The target is a DUF1993 domain-containing protein from a Porticoccaceae bacterium.

Target sequence: MPKFMFERYTAVFMHSLANLSTILSKAEIHVDDLGIDQSIFIGARLYPNMRPLSFQVQTACDLSKRGAARLALVDAPEDPDSERTFCELQSRIQRTISFLESLRDTVISLDENLEISFSAGPYDLKFDEQNFVYFWVLPNLHFHVTTAYNILRHNGVELKKPDFLGALKGL

Starting binder: VNPLQARFRQRQIAYAKQLARMFAEDGDFDPDFDEDDAPISDEQRRRIEDYLDNPDSYSDDELLALFQAFQNRRRR

Predicted starting complex, target first:
Amino acid sequence: MPKFMFERYTAVFMHSLANLSTILSKAEIHVDDLGIDQSIFIGARLYPNMRPLSFQVQTACDLSKRGAARLALVDAPEDPDSERTFCELQSRIQRTISFLESLRDTVISLDENLEISFSAGPYDLKFDEQNFVYFWVLPNLHFHVTTAYNILRHNGVELKKPDFLGALKGL
Amino acid sequence: VNPLQARFRQRQIAYAKQLARMFAEDGDFDPDFDEDDAPISDEQRRRIEDYLDNPDSYSDDELLALFQAFQNRRRR
């Protein structure tokens, strides 16, 4: 039984990242309209010990990229965490979407004993395919996209829930 | 200077000062994690501790740069 990456997972990852890209475009326009140095927004955070906007975007990209790469049994491309501008963050999103698109016709391994294992902070994690996506990748991806949304909305960018959900028509 | 920019910058400076104090109270306090996170380096720790001991020797720009470097601590 073949399982294609696009129908199963990468369509959702790409949808979320495209929405994040649109949210960042609104933020850049807002910053430009107010004459604010964008570095203030790139480094903005909701609380002193929470990570800034740049981290939220970088991590959302990395979760999508590595999620797909682990499912496809390929290496994920490396992306240094060096972005300091909206343009650079947008470039990272586009590189990530391009990587996900390159996997569109990839068939997910159907080995019933396939286990996805990796370390994350204090955890050594083991998942089957579905649990990996539904309990690790998607919750984390949405956590960071929502946090990026909230950082920006907290700072006056005109965002509403439809900006996060994106286009729902024709899904 | 843009008054809104000055207000945002003042908040960022206040947050960096508060983060430094949280670090001093809780050691390597960082409630968020990511699979790429590296531990704080000995050099970063020394710089934060130097700031806490000598806050007047750091400009606001130097303080902000210190915590921008902290946010970029990733595995090599």
């Amino acid at each position: 039984m073949p399982k294609f990456m696009f129908e199963r997972y990468t369509a959702v990852f790409m949808h979320s990242l495209a929405n994040l890209s649109t949210i960042l475009s609104k933020a850049e326009i807002h910053v430009d309209d107010l004459g604010i140095d964008q570095s203030i927004f790139i480094g903005a955070r909701l609380y002193p010990n929470m990570r800034p906007l740049s981290f939220q975007v970088q991590t959302a990209c990395d979760l999508s990229k590595r999620g797909a790469a682990r499912l496809a049994l390929v290496d994920a491309p490396e992306d240094p965490d060096s972005e300091r501008t909206f343009c650079e963050l947008q470039s990272r999103i586009q590189r990530t979407i391009s990587f996900l698109e390159s996997l569109r016709d990839t068939v997910i391994s159907l080995d019933e004993n396939l286990e996805i294992s990796f370390s994350a902070g204090p955890y050594d994690l083991k998942f089957d395919e579905q649990n990996f996506v539904y309990f690790w990748v998607l919750p984390n991806l949405h956590f960071h996209v929502t946090t990026a949304y909230n950082i920006l909305r907290h700072n006056g960018v005109e965002l509403k829930k439809p900006d996060f959900l994106g286009a729902l028509k024709g899904l | 200077v843009n008054p809104l920019q000055a207000r945002f910058r003042q908040r960022q400076i206040a947050y960096a000062k508060q983060l430094a104090r949280m670090f001093a109270e809780d050691g390597d306090f960082d409630p968020d994690f990511d699979e790429d996170d590296a531990p704080i380096s000995d050099e970063q720790r020394r710089r934060i501790e130097d700031y806490l001991d000598n806050p007047d020797s750091y400009s606001d720009d130097e303080l902000l740069a210190l915590f921008q470097a902290f946010q970029n601590r990733r595995r090599r």

Every structure and binding effect described here is a computed prediction, not a measurement.

## Round 1: Leu4, Asp30 and Arg74

The binder gets tyrosine in place of Leu4, glutamate in place of Asp30 and lysine in place of Arg74. Leu4 rests on the target's Leu34, while Asp30 and Arg74 form salt bridges with its Arg51 and Asp81, respectively.

The predicted effect is negative, so the start remains the working design. The variant cannot be placed reliably on the target, and no single mutation can be blamed.

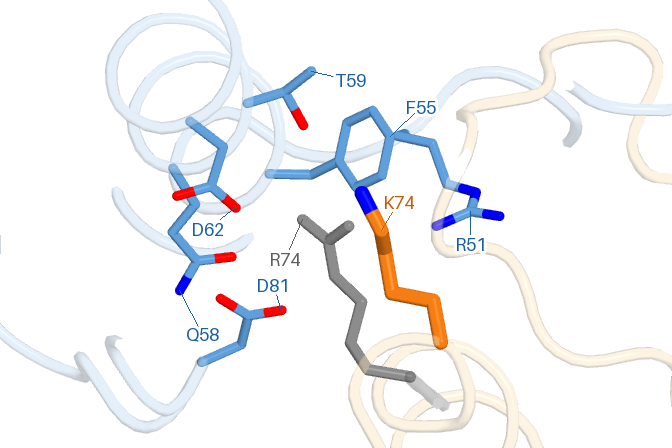
Lysine in place of Arg74 near Asp62 and Asp81, with the old side chain gray, the new one orange and target residues blue. Here and below, any dashes link polar atoms that lie close in one sampled model; the text goes by what most predictions agree on, which may be fewer bonds.

## Round 2: Gln5

The first helix takes leucine in place of Gln5, which touches the target's Ile36 and Ile40 and hydrogen-bonds to its Asp37 backbone.

The predicted effect is strongly negative, and Gln5 stays. No trustworthy binding pose emerges. Leucine might suit the isoleucines, but its side chain cannot hydrogen-bond, which probably matters more.

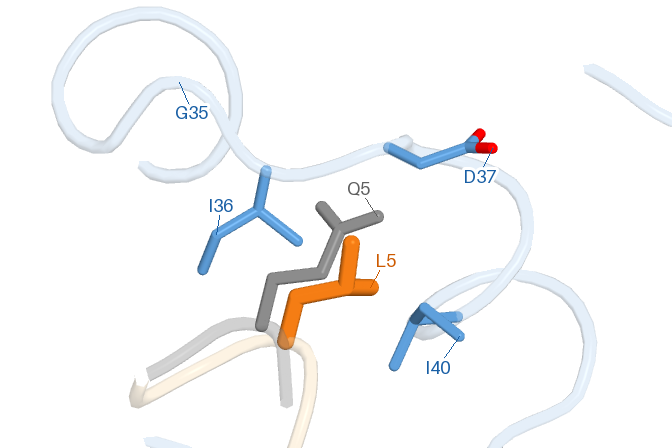
Leucine in place of Gln5, beside target Ile36, Asp37 and Ile40.

## Round 3: Gln18, Phe29 and Arg73

This round tries arginine in place of Gln18, glutamine in place of Phe29 and threonine in place of Arg73. Gln18 lies against target Pro48, Phe29 grazes target Asn49, and Arg73 sits near the target's like-charged Arg51.

Together they have a neutral predicted effect, and none is kept. Arg18 adds a hydrogen bond to target Tyr47 and Thr73 removes a likely repulsion, yet these apparent gains bring no net benefit.

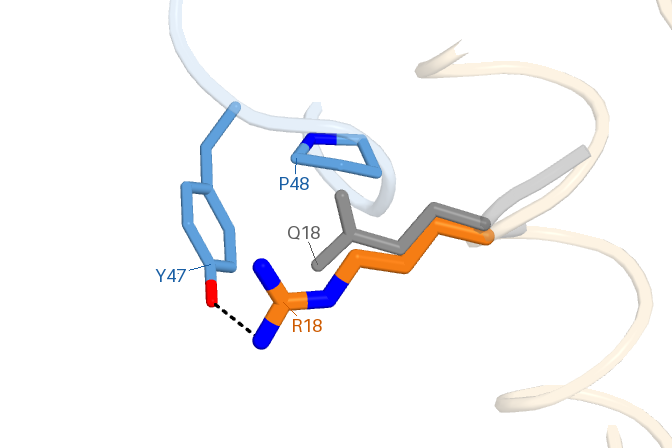
Arginine in place of Gln18, with target Tyr47 and Pro48.

## Round 4: Phe8, Gln18 and Phe33

Next come leucine in place of Phe8, alanine in place of Gln18 and tryptophan in place of Phe33. On the target, Phe8 touches Ile36, Ile40, Phe41 and Asn155, and Gln18 touches Pro48. Phe33, in a loop, lies against the target's Ala120–Tyr123 stretch and Trp136.

The predicted effect is positive, and all three join the working design. Leu8 retains only Ile40, while Ala18 and Trp33 keep their predecessors' partners, so the contacts leave the gain unexplained.

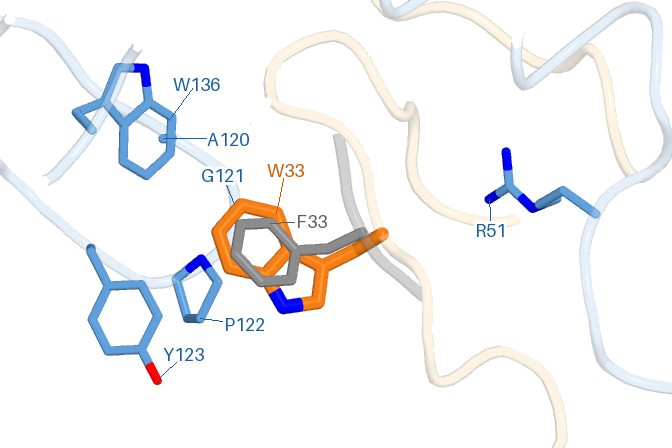
Tryptophan in place of Phe33, near target Ala120, Tyr123 and Trp136.

## Round 5: Gln5, Ala6 and Arg74

The mutations are glutamate in place of Gln5, serine in place of Ala6 and lysine in place of Arg74. Gln5 bonds to the target's Asp37 backbone, Ala6 has no lasting contact, and Arg74 meets target Phe55 and Asp81.

The predicted effect is neutral, leaving the working design unchanged. Glu5 preserves the hydrogen bond despite approaching Asp37's negative charge, Ser6 stays clear, and Lys74 still pairs with Asp81. Similar chemistry seems to do similar work.

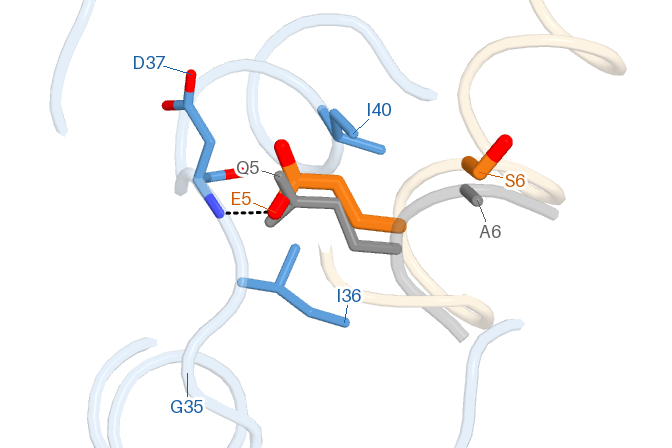
Glutamate in place of Gln5 and serine in place of Ala6, near target Asp37 and Ile40.

## Round 6: Asp32

The binder's loop receives glutamate in place of Asp32, which only brushes the target's Met50, Arg51, Phe55 and Phe143.

Here the predicted effect is positive, and Glu32 is carried forward. It settles against Met50, Arg51 and Phe143, hydrogen-bonding to the Arg51 backbone and to target Gln56. One extra carbon probably brings the carboxylate within reach of these partners.

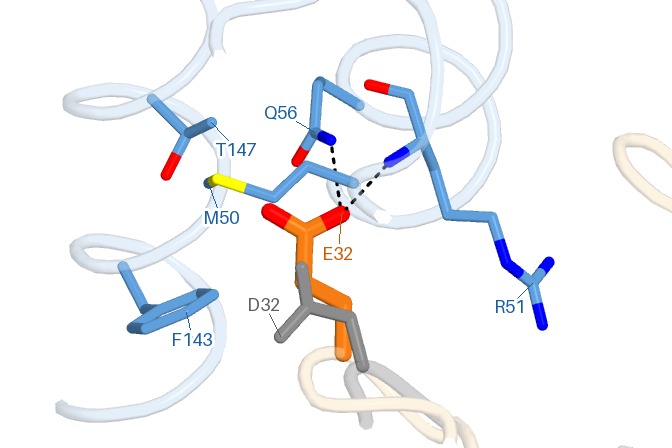
Glutamate in place of Asp32, among target Met50, Arg51, Gln56 and Phe143.

## Round 7: Glu35

The same loop gets aspartate in place of Glu35, which touches target Ala120 and forms salt bridges with target Arg66 and Arg70.

This has a negative predicted effect, so Glu35 remains. Asp35 loses both bridges and merely skims target Trp136, while the binder's Glu32 and Trp33 lose some packing. The charge is the same, but the side chain is apparently too short.

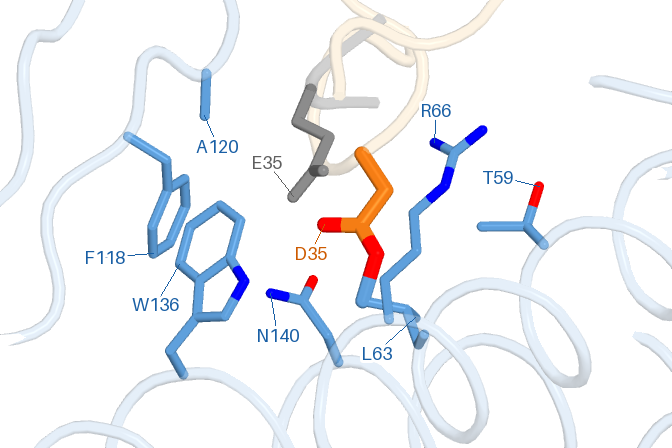
Aspartate in place of Glu35, with target Arg66, Ala120 and Trp136.

## Round 8: Arg11

In the first helix, glutamine goes in place of Arg11, a hydrogen-bond partner of target Asn155.

The predicted effect comes out negative, and the mutation is dropped. Gln11 makes only a glancing contact with target Arg45, and binder Leu4 leaves target Leu34. Reaching Asn155 may require arginine's length.

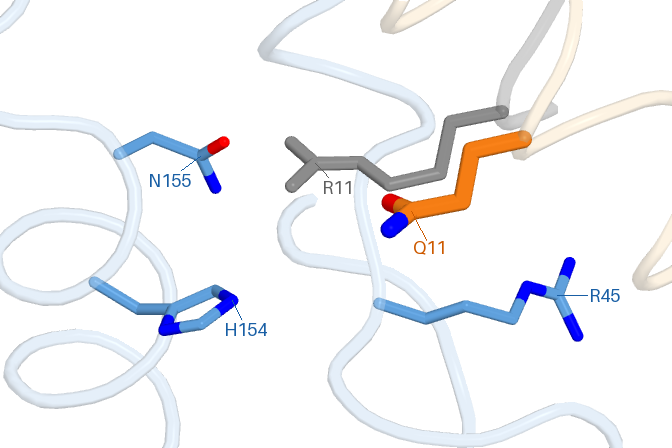
Glutamine in place of Arg11, near target Arg45, His154 and Asn155.

## Round 9: Gln12, Phe67 and Gln71

This variant has asparagine in place of Gln12, methionine in place of Phe67 and aspartate in place of Gln71. Gln12 leans on target Ile40. In the third helix, Phe67 has no stable contact, while Gln71 hydrogen-bonds to target Arg45 and touches target Pro52.

The trio's predicted effect is positive, and the working design adopts it. Asn12 hydrogen-bonds to the Ile40 backbone, Asp71 forms a salt bridge with Arg45, and Met67 stays off the target. Binder Leu8 also reaches target Phe41. Either new polar interaction could help, but their contributions cannot be separated.

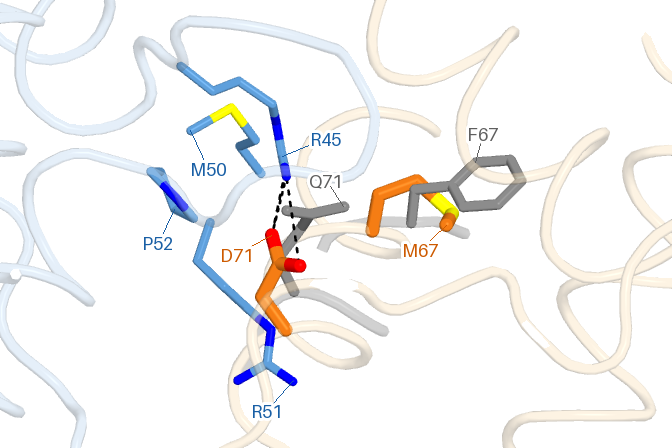
Aspartate in place of Gln71 and methionine in place of Phe67, with target Arg45, Arg51 and Pro52.

## Round 10: Gln5

Now glutamate in place of Gln5 is tried alone, where glutamine touches target Ile36 and Ile40 and bonds to the Asp37 backbone.

The predicted effect is neutral, and Gln5 is retained. Glu5 keeps all these contacts, and binder Arg9 gains a salt bridge with Asp37. Unlike leucine, both glutamine and glutamate can accept a hydrogen bond, likely what this position needs.

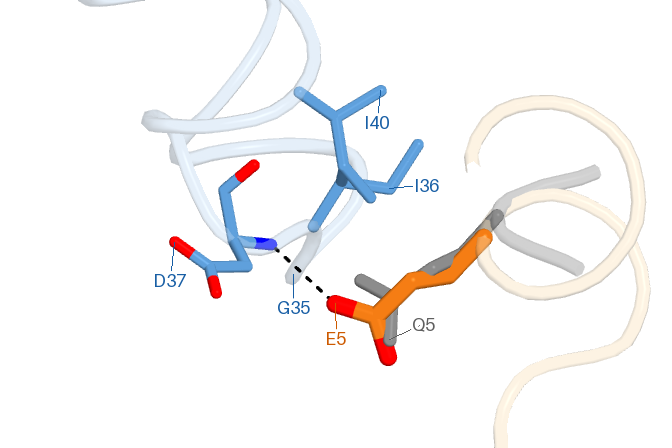
Glutamate in place of Gln5, beside target Ile36, Asp37 and Ile40.

## Round 11: Tyr15

The binder takes asparagine in place of Tyr15, whose ring lies across the target's Arg45, Tyr47 and Pro48.

With a neutral predicted effect, the change is set aside. Asn15 loses Tyr47 but holds the other two, and binder Phe29 now presses against target Asn49. A large ring seems optional here.

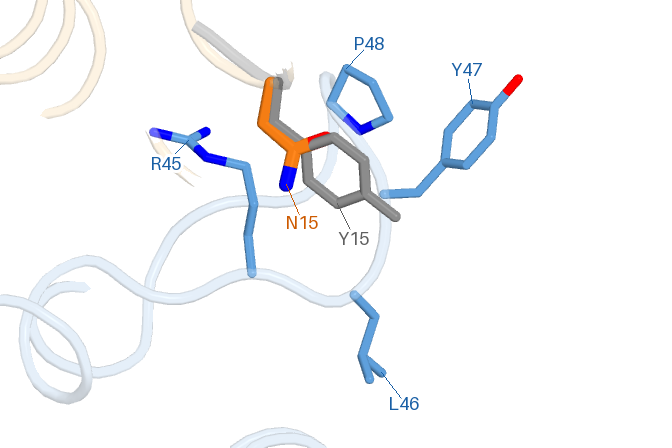
Asparagine in place of Tyr15, alongside target Arg45, Tyr47 and Pro48.

## Round 12: Trp33

This round puts phenylalanine back in place of Trp33, which contacts the target's Ala120–Tyr123 stretch and Trp136.

The predicted effect is again neutral, and Trp33 stays. Phe33 covers the same patch, though a few neighboring contacts lapse. Either ring appears adequate, suggesting that tryptophan alone did not drive round 4's gain.

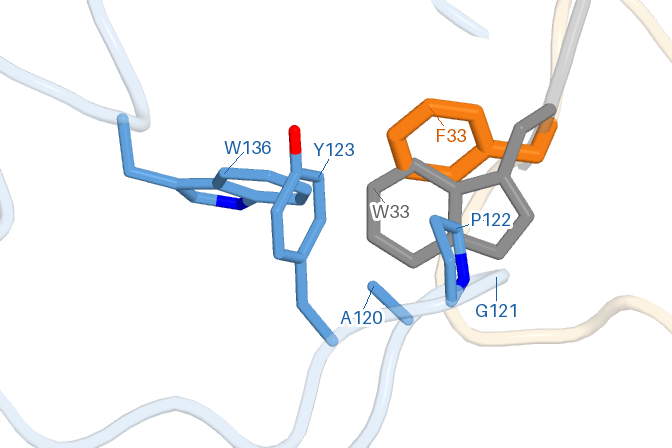
Phenylalanine in place of Trp33, near target Pro122, Tyr123 and Trp136.

## Round 13: Arg9

The first helix gets phenylalanine in place of Arg9, which lies against target Ile40.

The predicted effect is large and negative, so Arg9 is kept. With no dependable pose, the cause is uncertain. A rigid, nonpolar ring may fit poorly where flexible arginine sits near the target's acidic Asp37.

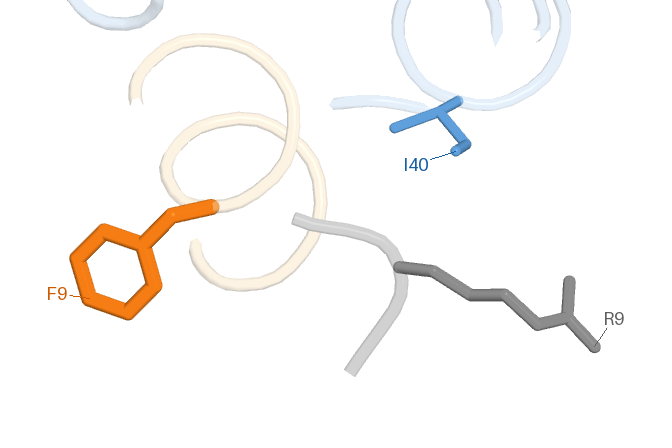
Phenylalanine in place of Arg9 beside target Ile40, with the variant laid onto the earlier design's pose.

## Round 14: Asn12

Isoleucine goes in place of Asn12, which hydrogen-bonds to the target's Ile40 backbone.

A sharply negative predicted effect leaves Asn12 in the working design. Ile12 touches Ile40 without the bond, while binder Gln5 and Leu8 lose target Ile36 and Phe41, respectively. Earlier, Gln12 also lacked the bond, so isoleucine's nonpolar, branched shape may add to the cost.

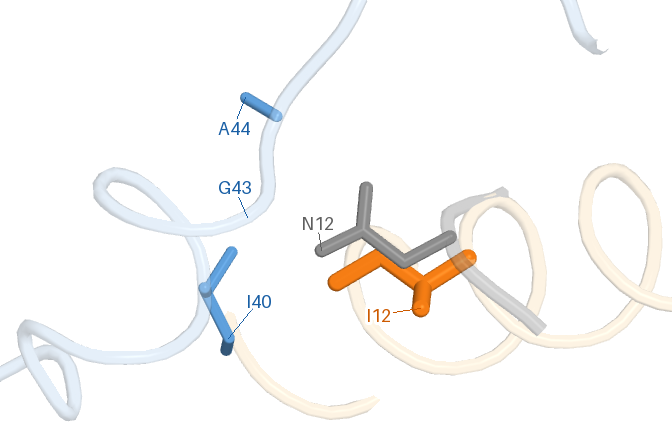
Isoleucine in place of Asn12, with target Ile40, Gly43 and Ala44.

## Round 15: Asp34

The binder's loop takes serine in place of Asp34, which rests on target Phe55.

The predicted effect is positive, and Ser34 is adopted. It hardly meets Phe55, and no new contact explains the gain. Removing a charge from beside a nonpolar ring, in an already acidic loop, may help.

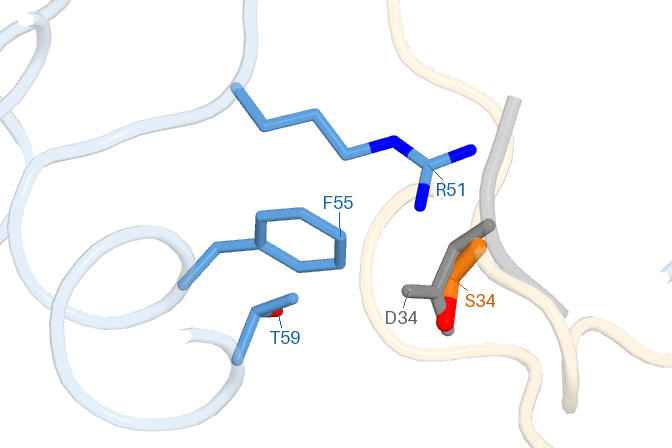
Serine in place of Asp34, near target Arg51, Phe55 and Thr59.

## What this target wants

The best design combines the mutations from rounds 4, 6, 9 and 15, and its predicted binding is far better than the start's.

Final binder: VNPLQARLRQRNIAYAKALARMFAEDGDFDPEWSEDDAPISDEQRRRIEDYLDNPDSYSDDELLALMQAFDNRRRR

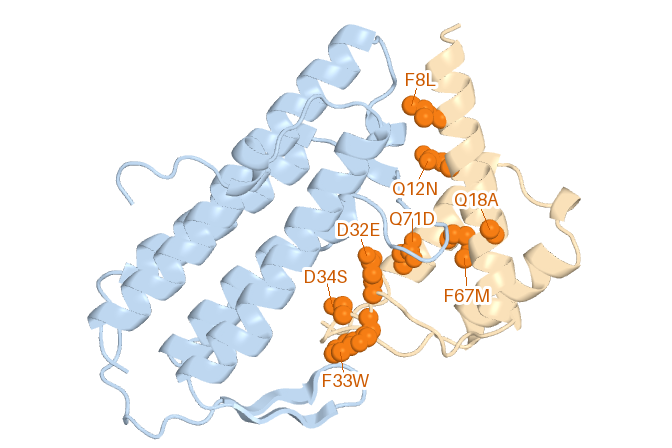
The final complex, with the target pale blue, the binder pale orange and side chains that differ from the start as orange spheres.

In the binder's first helix, the predictions favor polar side chains: glutamine or glutamate at 5 and asparagine at 12 to bond with the target's backbone, arginine at 9, and arginine at 11 for target Asn155. Leu19 and Met22 supply packing around target Pro48, though neither was varied.

In the loop, they favor glutamates at 32 and 35, long enough to reach target Gln56 and the Arg66–Arg70 pair, an aromatic ring at 33, and serine over aspartate at 34. Asp30 and Asp71 complement target Arg51 and Arg45, and a basic residue at 74 meets target Asp81, although their individual worth is untested.

The predictions argue against shortening residues 11, 32 or 35, and most strongly against hydrophobic replacements at 5, 9 or 12, however inviting the target's nearby Ile40 looks.